A glutamate on a helix of the HTH-like domain-containing protein from Eubacteriales marks this binding site: the starting nanobody meets it with a salt bridge, a hydrogen bond and nonpolar packing. All structures and binding effects here are computed, and experiments might show something different.

Target sequence: MDGKTLAGILREKYQGASRNEAACQVHLFGIQYAEVLRECSWPLREIVKESGIGMGYLSEVNKGIKLARYVQLKEEIAPGDAPTQNGKL

Starting nanobody: QVKLQQSGGGLVQPGGSLRLSCAASESIRSVIRAGWYRQAPGNQRELVATITIEGDTNYADSVKGRFTISRDNAKNTVYLQMNNLEPGDTAVYYCNLEYLGVRGREYDYWGQGTQVTVSS

Here is the predicted structure of the unmutated complex.
Amino acid sequence: MDGKTLAGILREKYQGASRNEAACQVHLFGIQYAEVLRECSWPLREIVKESGIGMGYLSEVNKGIKLARYVQLKEEIAPGDAPTQNGKL
Amino acid sequence: QVKLQQSGGGLVQPGGSLRLSCAASESIRSVIRAGWYRQAPGNQRELVATITIEGDTNYADSVKGRFTISRDNAKNTVYLQMNNLEPGDTAVYYCNLEYLGVRGREYDYWGQGTQVTVSS
Repeated sequence: MDGKTLAGILREKYQGASRNEAACQVHLFGIQYAEVLRECSWPLREIVKESGIGMGYLSEVNKGIKLARYVQLKEEIAPGDAPTQNGKL
Repeated sequence: QVKLQQSGGGLVQPGGSLRLSCAASESIRSVIRAGWYRQAPGNQRELVATITIEGDTNYADSVKGRFTISRDNAKNTVYLQMNNLEPGDTAVYYCNLEYLGVRGREYDYWGQGTQVTVSS
């Protein structure tokens, strides 16, 4: 997964956050994408930098990544798990 | 479960315009790529336009300069503005949203389809 794409998701979660929930959405990003972030060729700091949400959030993303070992997201937070192989498009 | 509701199709004369909408029941802020596809009777479904979460667009050669894809993440909606329509644009149009899921897997959701008919 491209680091630029992950940065885009981080920015959107931050910008879409309800009042006083920006850090919560950043934690959820880290929880949801912990494995993808670990395997990404971009250093995490570059993803946060590219997202534009402010480098103070690097520690908050790291907290979410660490939490991923201990928590499981509710189904309605992550889009459904239906297989979507629509053939050869 | 994400549901996609399409609207905006119909019958139009050559040279006319239509705007297709695809409204999602859930946030599209994790949609890494959104697209419009079309299928005429007897043909395979073909790509019309895509837009990435970064805003990069791609168009089929047959629609370049006439069609514009856009997304409004605050409204959970993707659009296709179709100008200077031609009879060859007659098809059922489908929206597609690619989400990046929890395990890093991509999941596709498809709209129900909307008919566009360009008739002289």

Numbering is sequential along each chain, with no antibody scheme. The glutamate is the target's Glu12, and its nanobody partners are Arg29 in CDR1, Asn73 in the framework and Ile53 in CDR2. Every replacement is made in the nanobody, and each mutant is compared with the best design so far.

## Leu100 to valine

What does L100V do in CDR3? The mutant is a far poorer predicted binder. Leu100 rests against the target's Met1, Ile9 and Tyr33, with a backbone hydrogen bond to Tyr33, whereas valine yields no reliable binding pose. The shorter side chain probably cannot fill this hydrophobic patch.

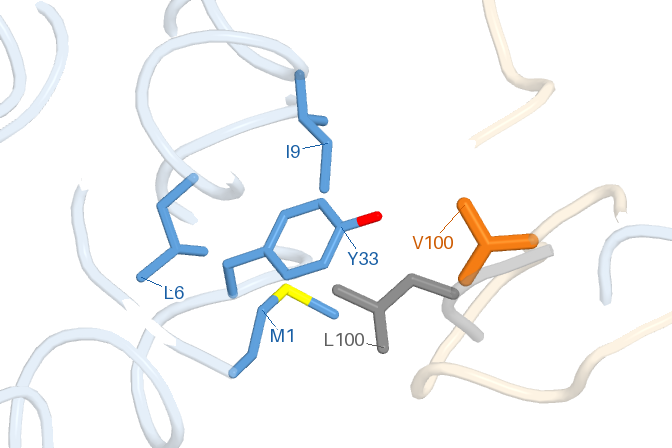
L100V, with the old side chain in gray, the new one in orange and the target's Met1, Leu6, Ile9 and Tyr33 in blue. Only one of the repeated predictions is pictured each time, with dashes for its possible hydrogen bonds; only those that persist from model to model count as bonds in the text.

## Tyr99 to phenylalanine

How does Y99F, which removes a hydroxyl from CDR3, fare? It is strongly disfavored by the calculation. Tyr99 has no steady contact with the target in this design, yet the mutant cannot be placed with confidence. The contacts do not explain the loss.

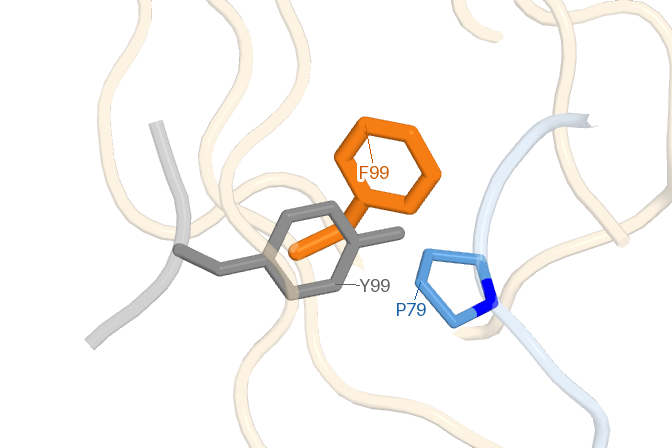
Y99F beside the target's Pro79.

## Gly104 to tyrosine

What follows from G104Y in CDR3? It is predicted to destabilize the complex greatly. Gly104 only grazes the target's Val36, and with tyrosine no convincing pose emerges. The loop may need glycine's small size or backbone freedom.

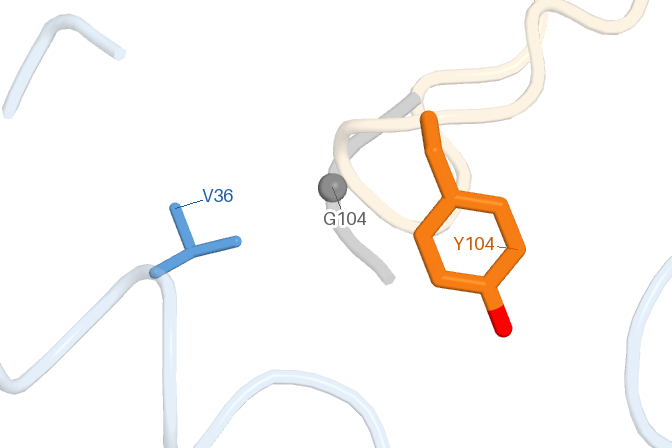
G104Y laid onto the earlier design's pose, near the target's Val36.

## Asp56 to tyrosine

What is the effect of D56Y in CDR2? The mutant is predicted to bind far worse. Asp56 lightly touches the target's Lys4, while the tyrosine version has no dependable pose. Losing a negative charge near that lysine may matter, though so faint a contact is weak evidence.

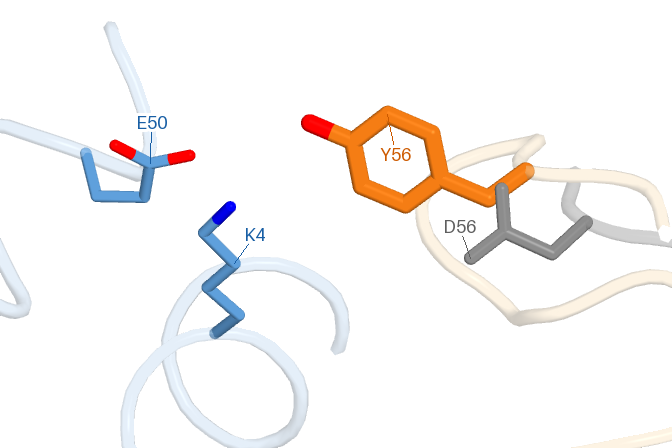
D56Y with the target's Lys4 and Glu50.

## Glu54 to asparagine

How does CDR2 take to E54N? The mutant is a better predicted binder and becomes the best design so far. Glu54 simply lies against the target's Lys4. Asn54 keeps that contact and adds hydrogen bonds to the Lys4 backbone and the target's Arg11, plausibly because its short amide can both donate and accept. The pose shifts, bringing nanobody Ile32 against target Met1 and giving nanobody Ile53 a backbone hydrogen bond to Arg11.

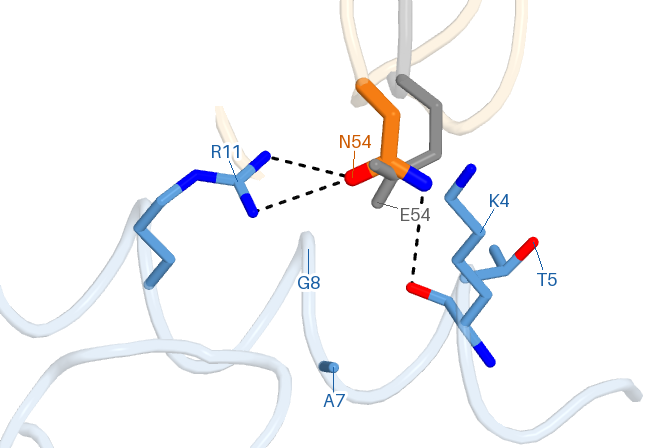
E54N among the target's Lys4, Thr5, Gly8 and Arg11.

## Ile53 to phenylalanine

What happens with I53F, next door in CDR2? It is expected to reduce affinity sharply. Ile53 fits along the target helix at Thr5, Gly8, Ile9 and Glu12, but the mutant finds no clear placement. The shallow space over Gly8 probably suits a branched aliphatic group better than a large, rigid ring.

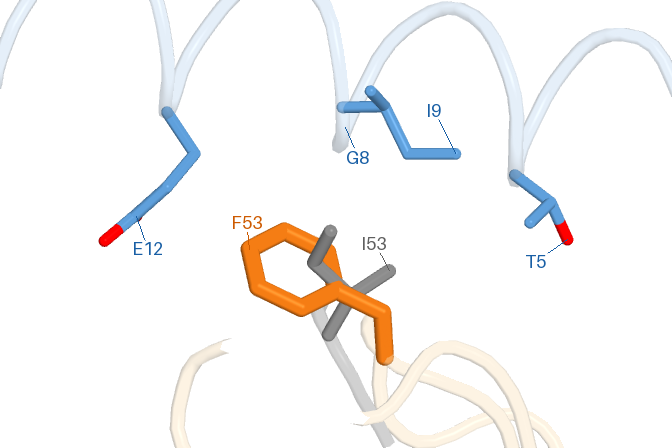
I53F with the target's Thr5, Gly8, Ile9 and Glu12.

## Tyr107 to aspartate

What does Y107D do in CDR3? This mutant is predicted to bind worse. Tyr107 touches and hydrogen-bonds to the target's Asp81, whereas Asp107 makes no lasting contact, perhaps being too short and repelled by the like charge. The pose shifts, and the nanobody loses its Ile32 contact with target Met1 and its Ile53 bond to target Arg11.

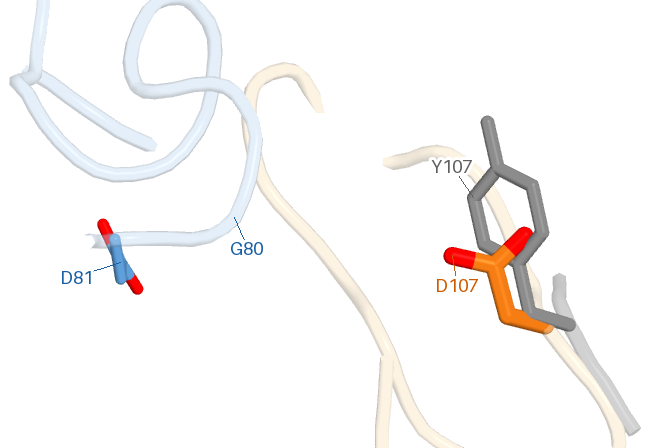
Y107D near the target's Gly80 and Asp81.

## Val102 to arginine

How does V102R in CDR3 compare? It is favored by the calculation and is carried forward. Val102 sits against the target's Gln32; Arg102 instead lies against the target's Asp81 and bonds to it through the backbone. A positive charge likely suits this acidic neighborhood, although no salt bridge appears. The gain comes despite the loss of nanobody Ile53's bond to target Arg11.

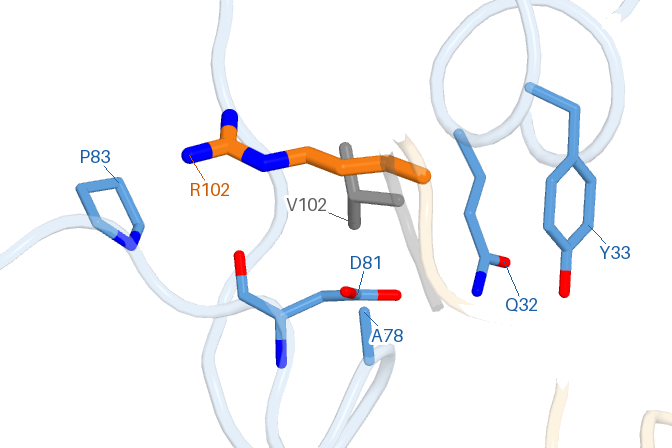
V102R with the target's Gln32, Tyr33, Asp81 and Pro83.

## Tyr107 to arginine

What comes of Y107R? It is expected to enhance affinity, and it joins the best design so far. By now Tyr107 only brushes the target's Gly80 and Asp81. In a shifted pose, Arg107 lies along the target's Gly80 and Thr84 and hydrogen-bonds to the backbone of Ala82 and Pro83, while nanobody Tyr109 gains a bond to the backbone of target Pro79. Arginine's reach and donor groups seem well matched to exposed carbonyls here.

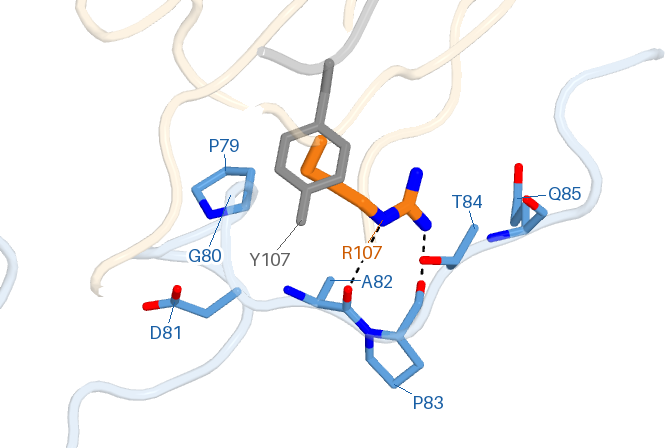
Y107R along the target's stretch from Pro79 to Gln85.

## Tyr99 to histidine

What does Y99H change in CDR3? It makes a much poorer predicted binder. Tyr99 now rests on the target's Pro79, a contact histidine fails to hold. The pose moves: nanobody Asp56 gains a salt bridge with target Lys4, but nanobody Val2 and Arg102 let go of target Pro79 and Asp81, respectively. The larger tyrosine ring may brace this side of the interface.

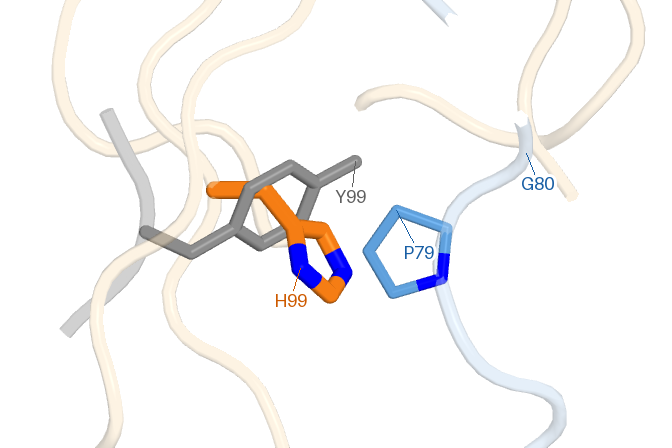
Y99H beside the target's Pro79 and Gly80.

## Ile32 to aspartate

How does I32D in CDR1 fare? The calculation disfavors it heavily. Ile32 covers the target's Thr5 and Ile9, and aspartate leaves the nanobody without a credible pose. Burying a charge against this largely nonpolar surface is probably costly.

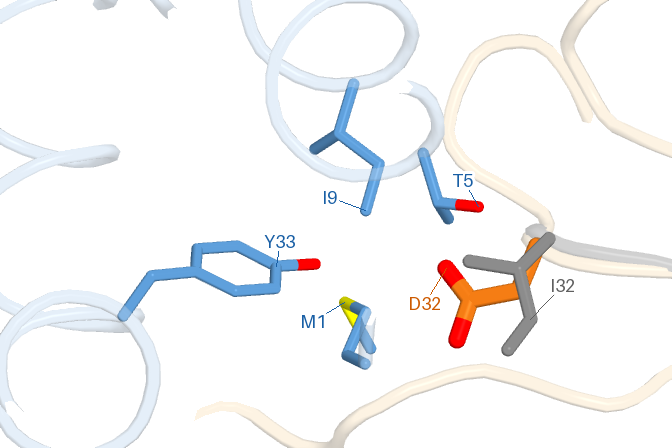
I32D with the target's Met1, Thr5, Ile9 and Tyr33.

## Arg29 to threonine

What is the effect of R29T in CDR1? It is predicted to destabilize the complex severely. Arg29 lies over the target's Glu12 and Gly16 and forms a salt bridge with Glu12. The mutant has no trustworthy pose, presumably because threonine supplies neither the reach nor the charge.

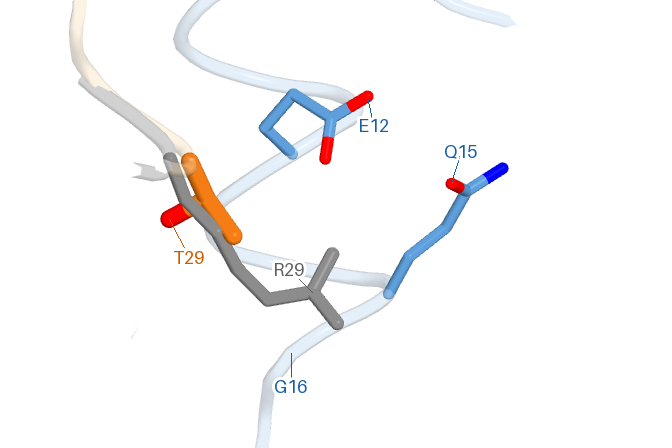
R29T laid onto the earlier design's pose, with the target's Glu12, Gln15 and Gly16.

## Arg29 to asparagine

And R29N? This mutant is predicted to bind far worse, again with no reliable placement. Asparagine can form hydrogen bonds, but a short neutral amide apparently cannot stand in for arginine's packing and ion pair at target Glu12.

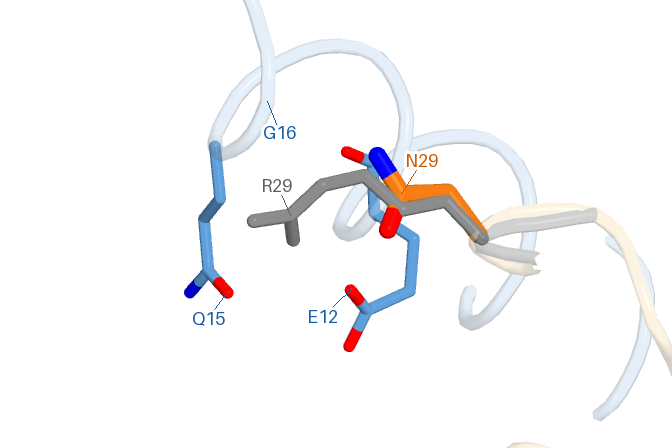
R29N laid onto the earlier design's pose, with the target's Glu12, Gln15 and Gly16.

## Arg107 to serine

What follows from R107S in CDR3? It is expected to reduce affinity. Serine bonds to the backbone of the target's Gly80 but gives up arginine's contacts with Ala82, Pro83 and Thr84. Nanobody Val2 and Tyr109 also stop packing against target Pro79, although nanobody Arg102 picks up target Gln32. Length therefore seems to matter along with hydrogen bonding.

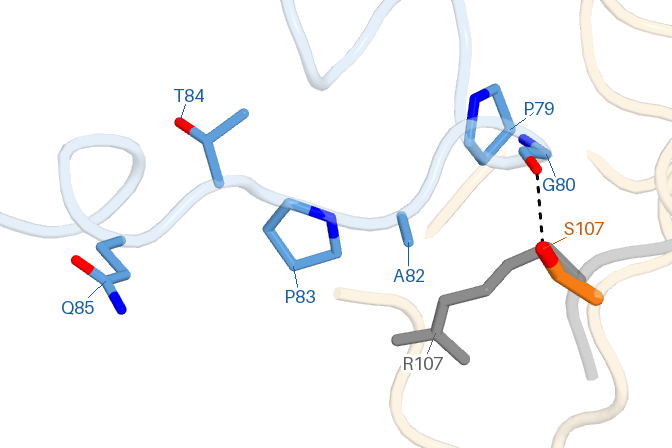
R107S with the target's Gly80, Ala82, Pro83 and Thr84.

## Arg29 to isoleucine

How does R29I in CDR1 compare? The mutant is a poorer predicted binder, though the drop is smaller than with threonine or asparagine. Ile29 loses the salt bridge but leans on the target's Glu12 and Lys13, so nonpolar packing may partly compensate. Nanobody Glu26 and Ser30 gain contacts with target Pro79 and Tyr33, while nanobody Arg107 loses its bond to target Pro83 and Tyr109 its packing against Pro79.

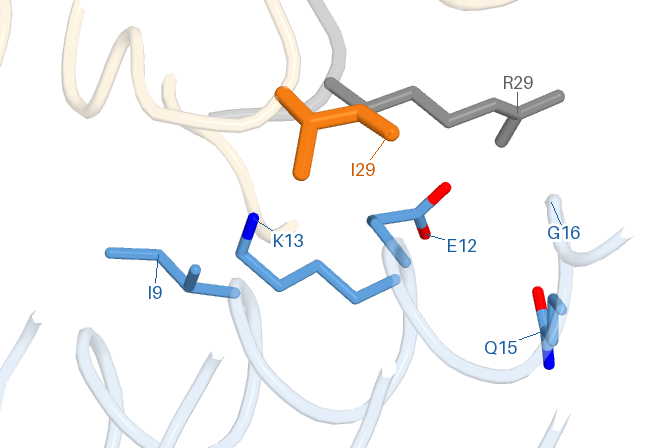
R29I with the target's Glu12, Lys13 and Gly16.

## Gly104 to phenylalanine

What happens with G104F in CDR3? It is strongly disfavored by the calculation. Where glycine scarcely meets the target's Val36, phenylalanine presses against both Tyr33 and Val36. The pose shifts, however, and nanobody Arg29, Ile53 and Leu100 lose packing against target Glu12, Thr5 and Ile9, respectively. New contacts from Arg29 to target Gln15 and from nanobody Asp56 to target Lys4 do not make up for this. As with tyrosine, a ring here seems to disturb the wider fit.

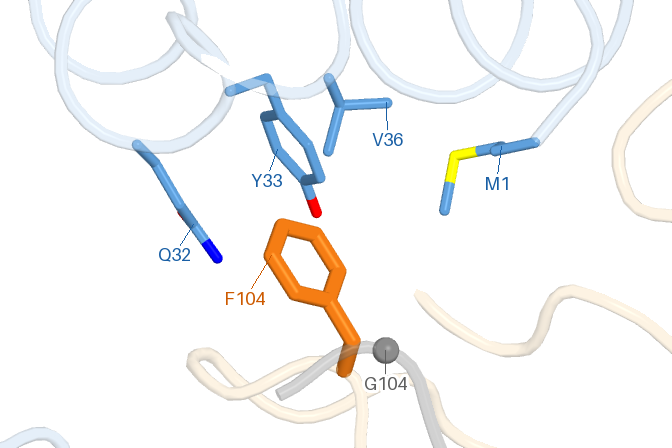
G104F with the old binder laid onto the new pose, near the target's Met1, Gln32, Tyr33 and Val36.

## Gly101 to valine

What does G101V do in CDR3? It is predicted to destabilize the complex. Gly101 skims the target's Tyr33, Val36, Gly80 and Asp81. Valine settles against Asp81, and nanobody Ser30 gains a bond to Tyr33, but nanobody Tyr99 leaves target Pro79, and Arg107 loses its contacts with target Gly80 and Ala82. The added bulk may nudge the loop out of place.

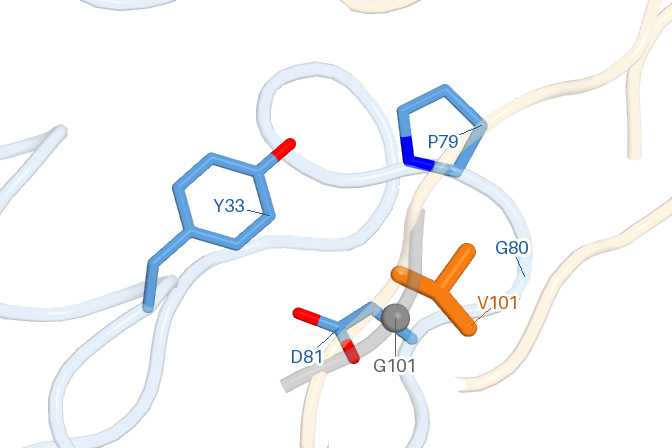
G101V among the target's Tyr33, Pro79, Gly80 and Asp81.

## Ile32 to valine

How does I32V in CDR1 fare? It is predicted to bind about equally well, so isoleucine stays. Valine preserves the packing against the target's Thr5 and Ile9, suggesting that a slightly smaller nonpolar group suffices. Nanobody Glu26 gains contact with target Pro79, and nanobody Arg29 a bond to the backbone of target Glu12, without a clear net benefit.

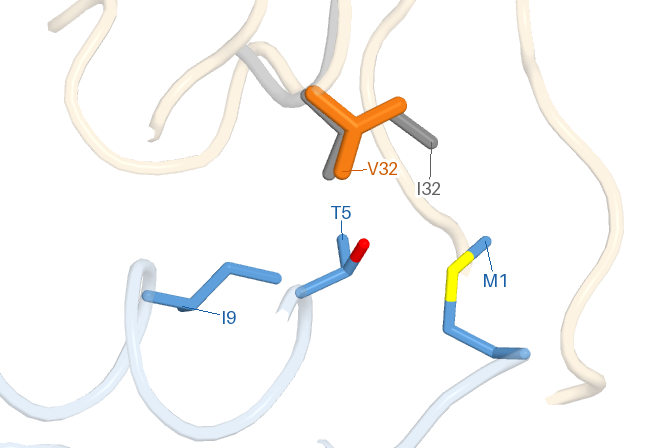
I32V with the target's Met1, Thr5 and Ile9.

## What the target wants

The best design overall is E54N+V102R+Y107R, a far better predicted binder than the starting nanobody, with a confidently modelled interface.

Final sequence: QVKLQQSGGGLVQPGGSLRLSCAASESIRSVIRAGWYRQAPGNQRELVATITINGDTNYADSVKGRFTISRDNAKNTVYLQMNNLEPGDTAVYYCNLEYLGRRGRERDYWGQGTQVTVSS

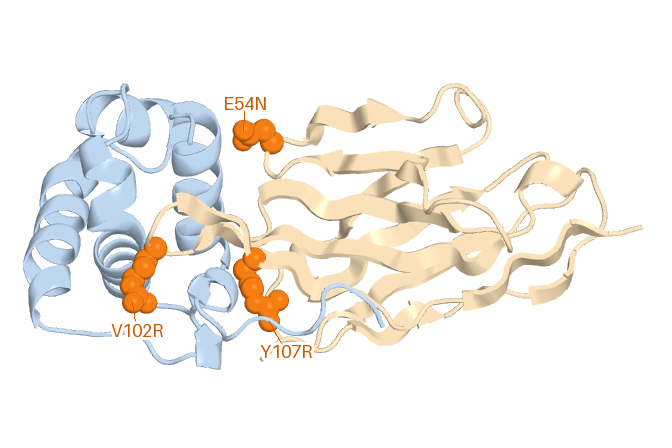
The whole final complex, with the target in pale blue, the binder in pale orange and the side chains that differ from the start as orange spheres.

Along the target helix that carries Glu12, the predictions favor a long, positive side chain at nanobody position 29 and a short hydrogen-bonding amide at 54. Around the target's Ile9 they favor aliphatic groups of fitting size: isoleucine or valine at 32, isoleucine at 53 and leucine at 100. Toward the target's stretch from Pro79 to Thr84, they favor tyrosine at 99 and arginines at 102 and 107, the latter reaching the target's backbone.

The calculation disfavors shortening nanobody Arg29, Leu100 or Arg107, placing a negative charge at 32 or 107, and exchanging Tyr99 for phenylalanine or histidine. It also disfavors the aromatic rings tried at 53, 56 and 104. Positions 101 and 104 fare best as glycine, apparently because extra packing there costs contacts elsewhere in the interface.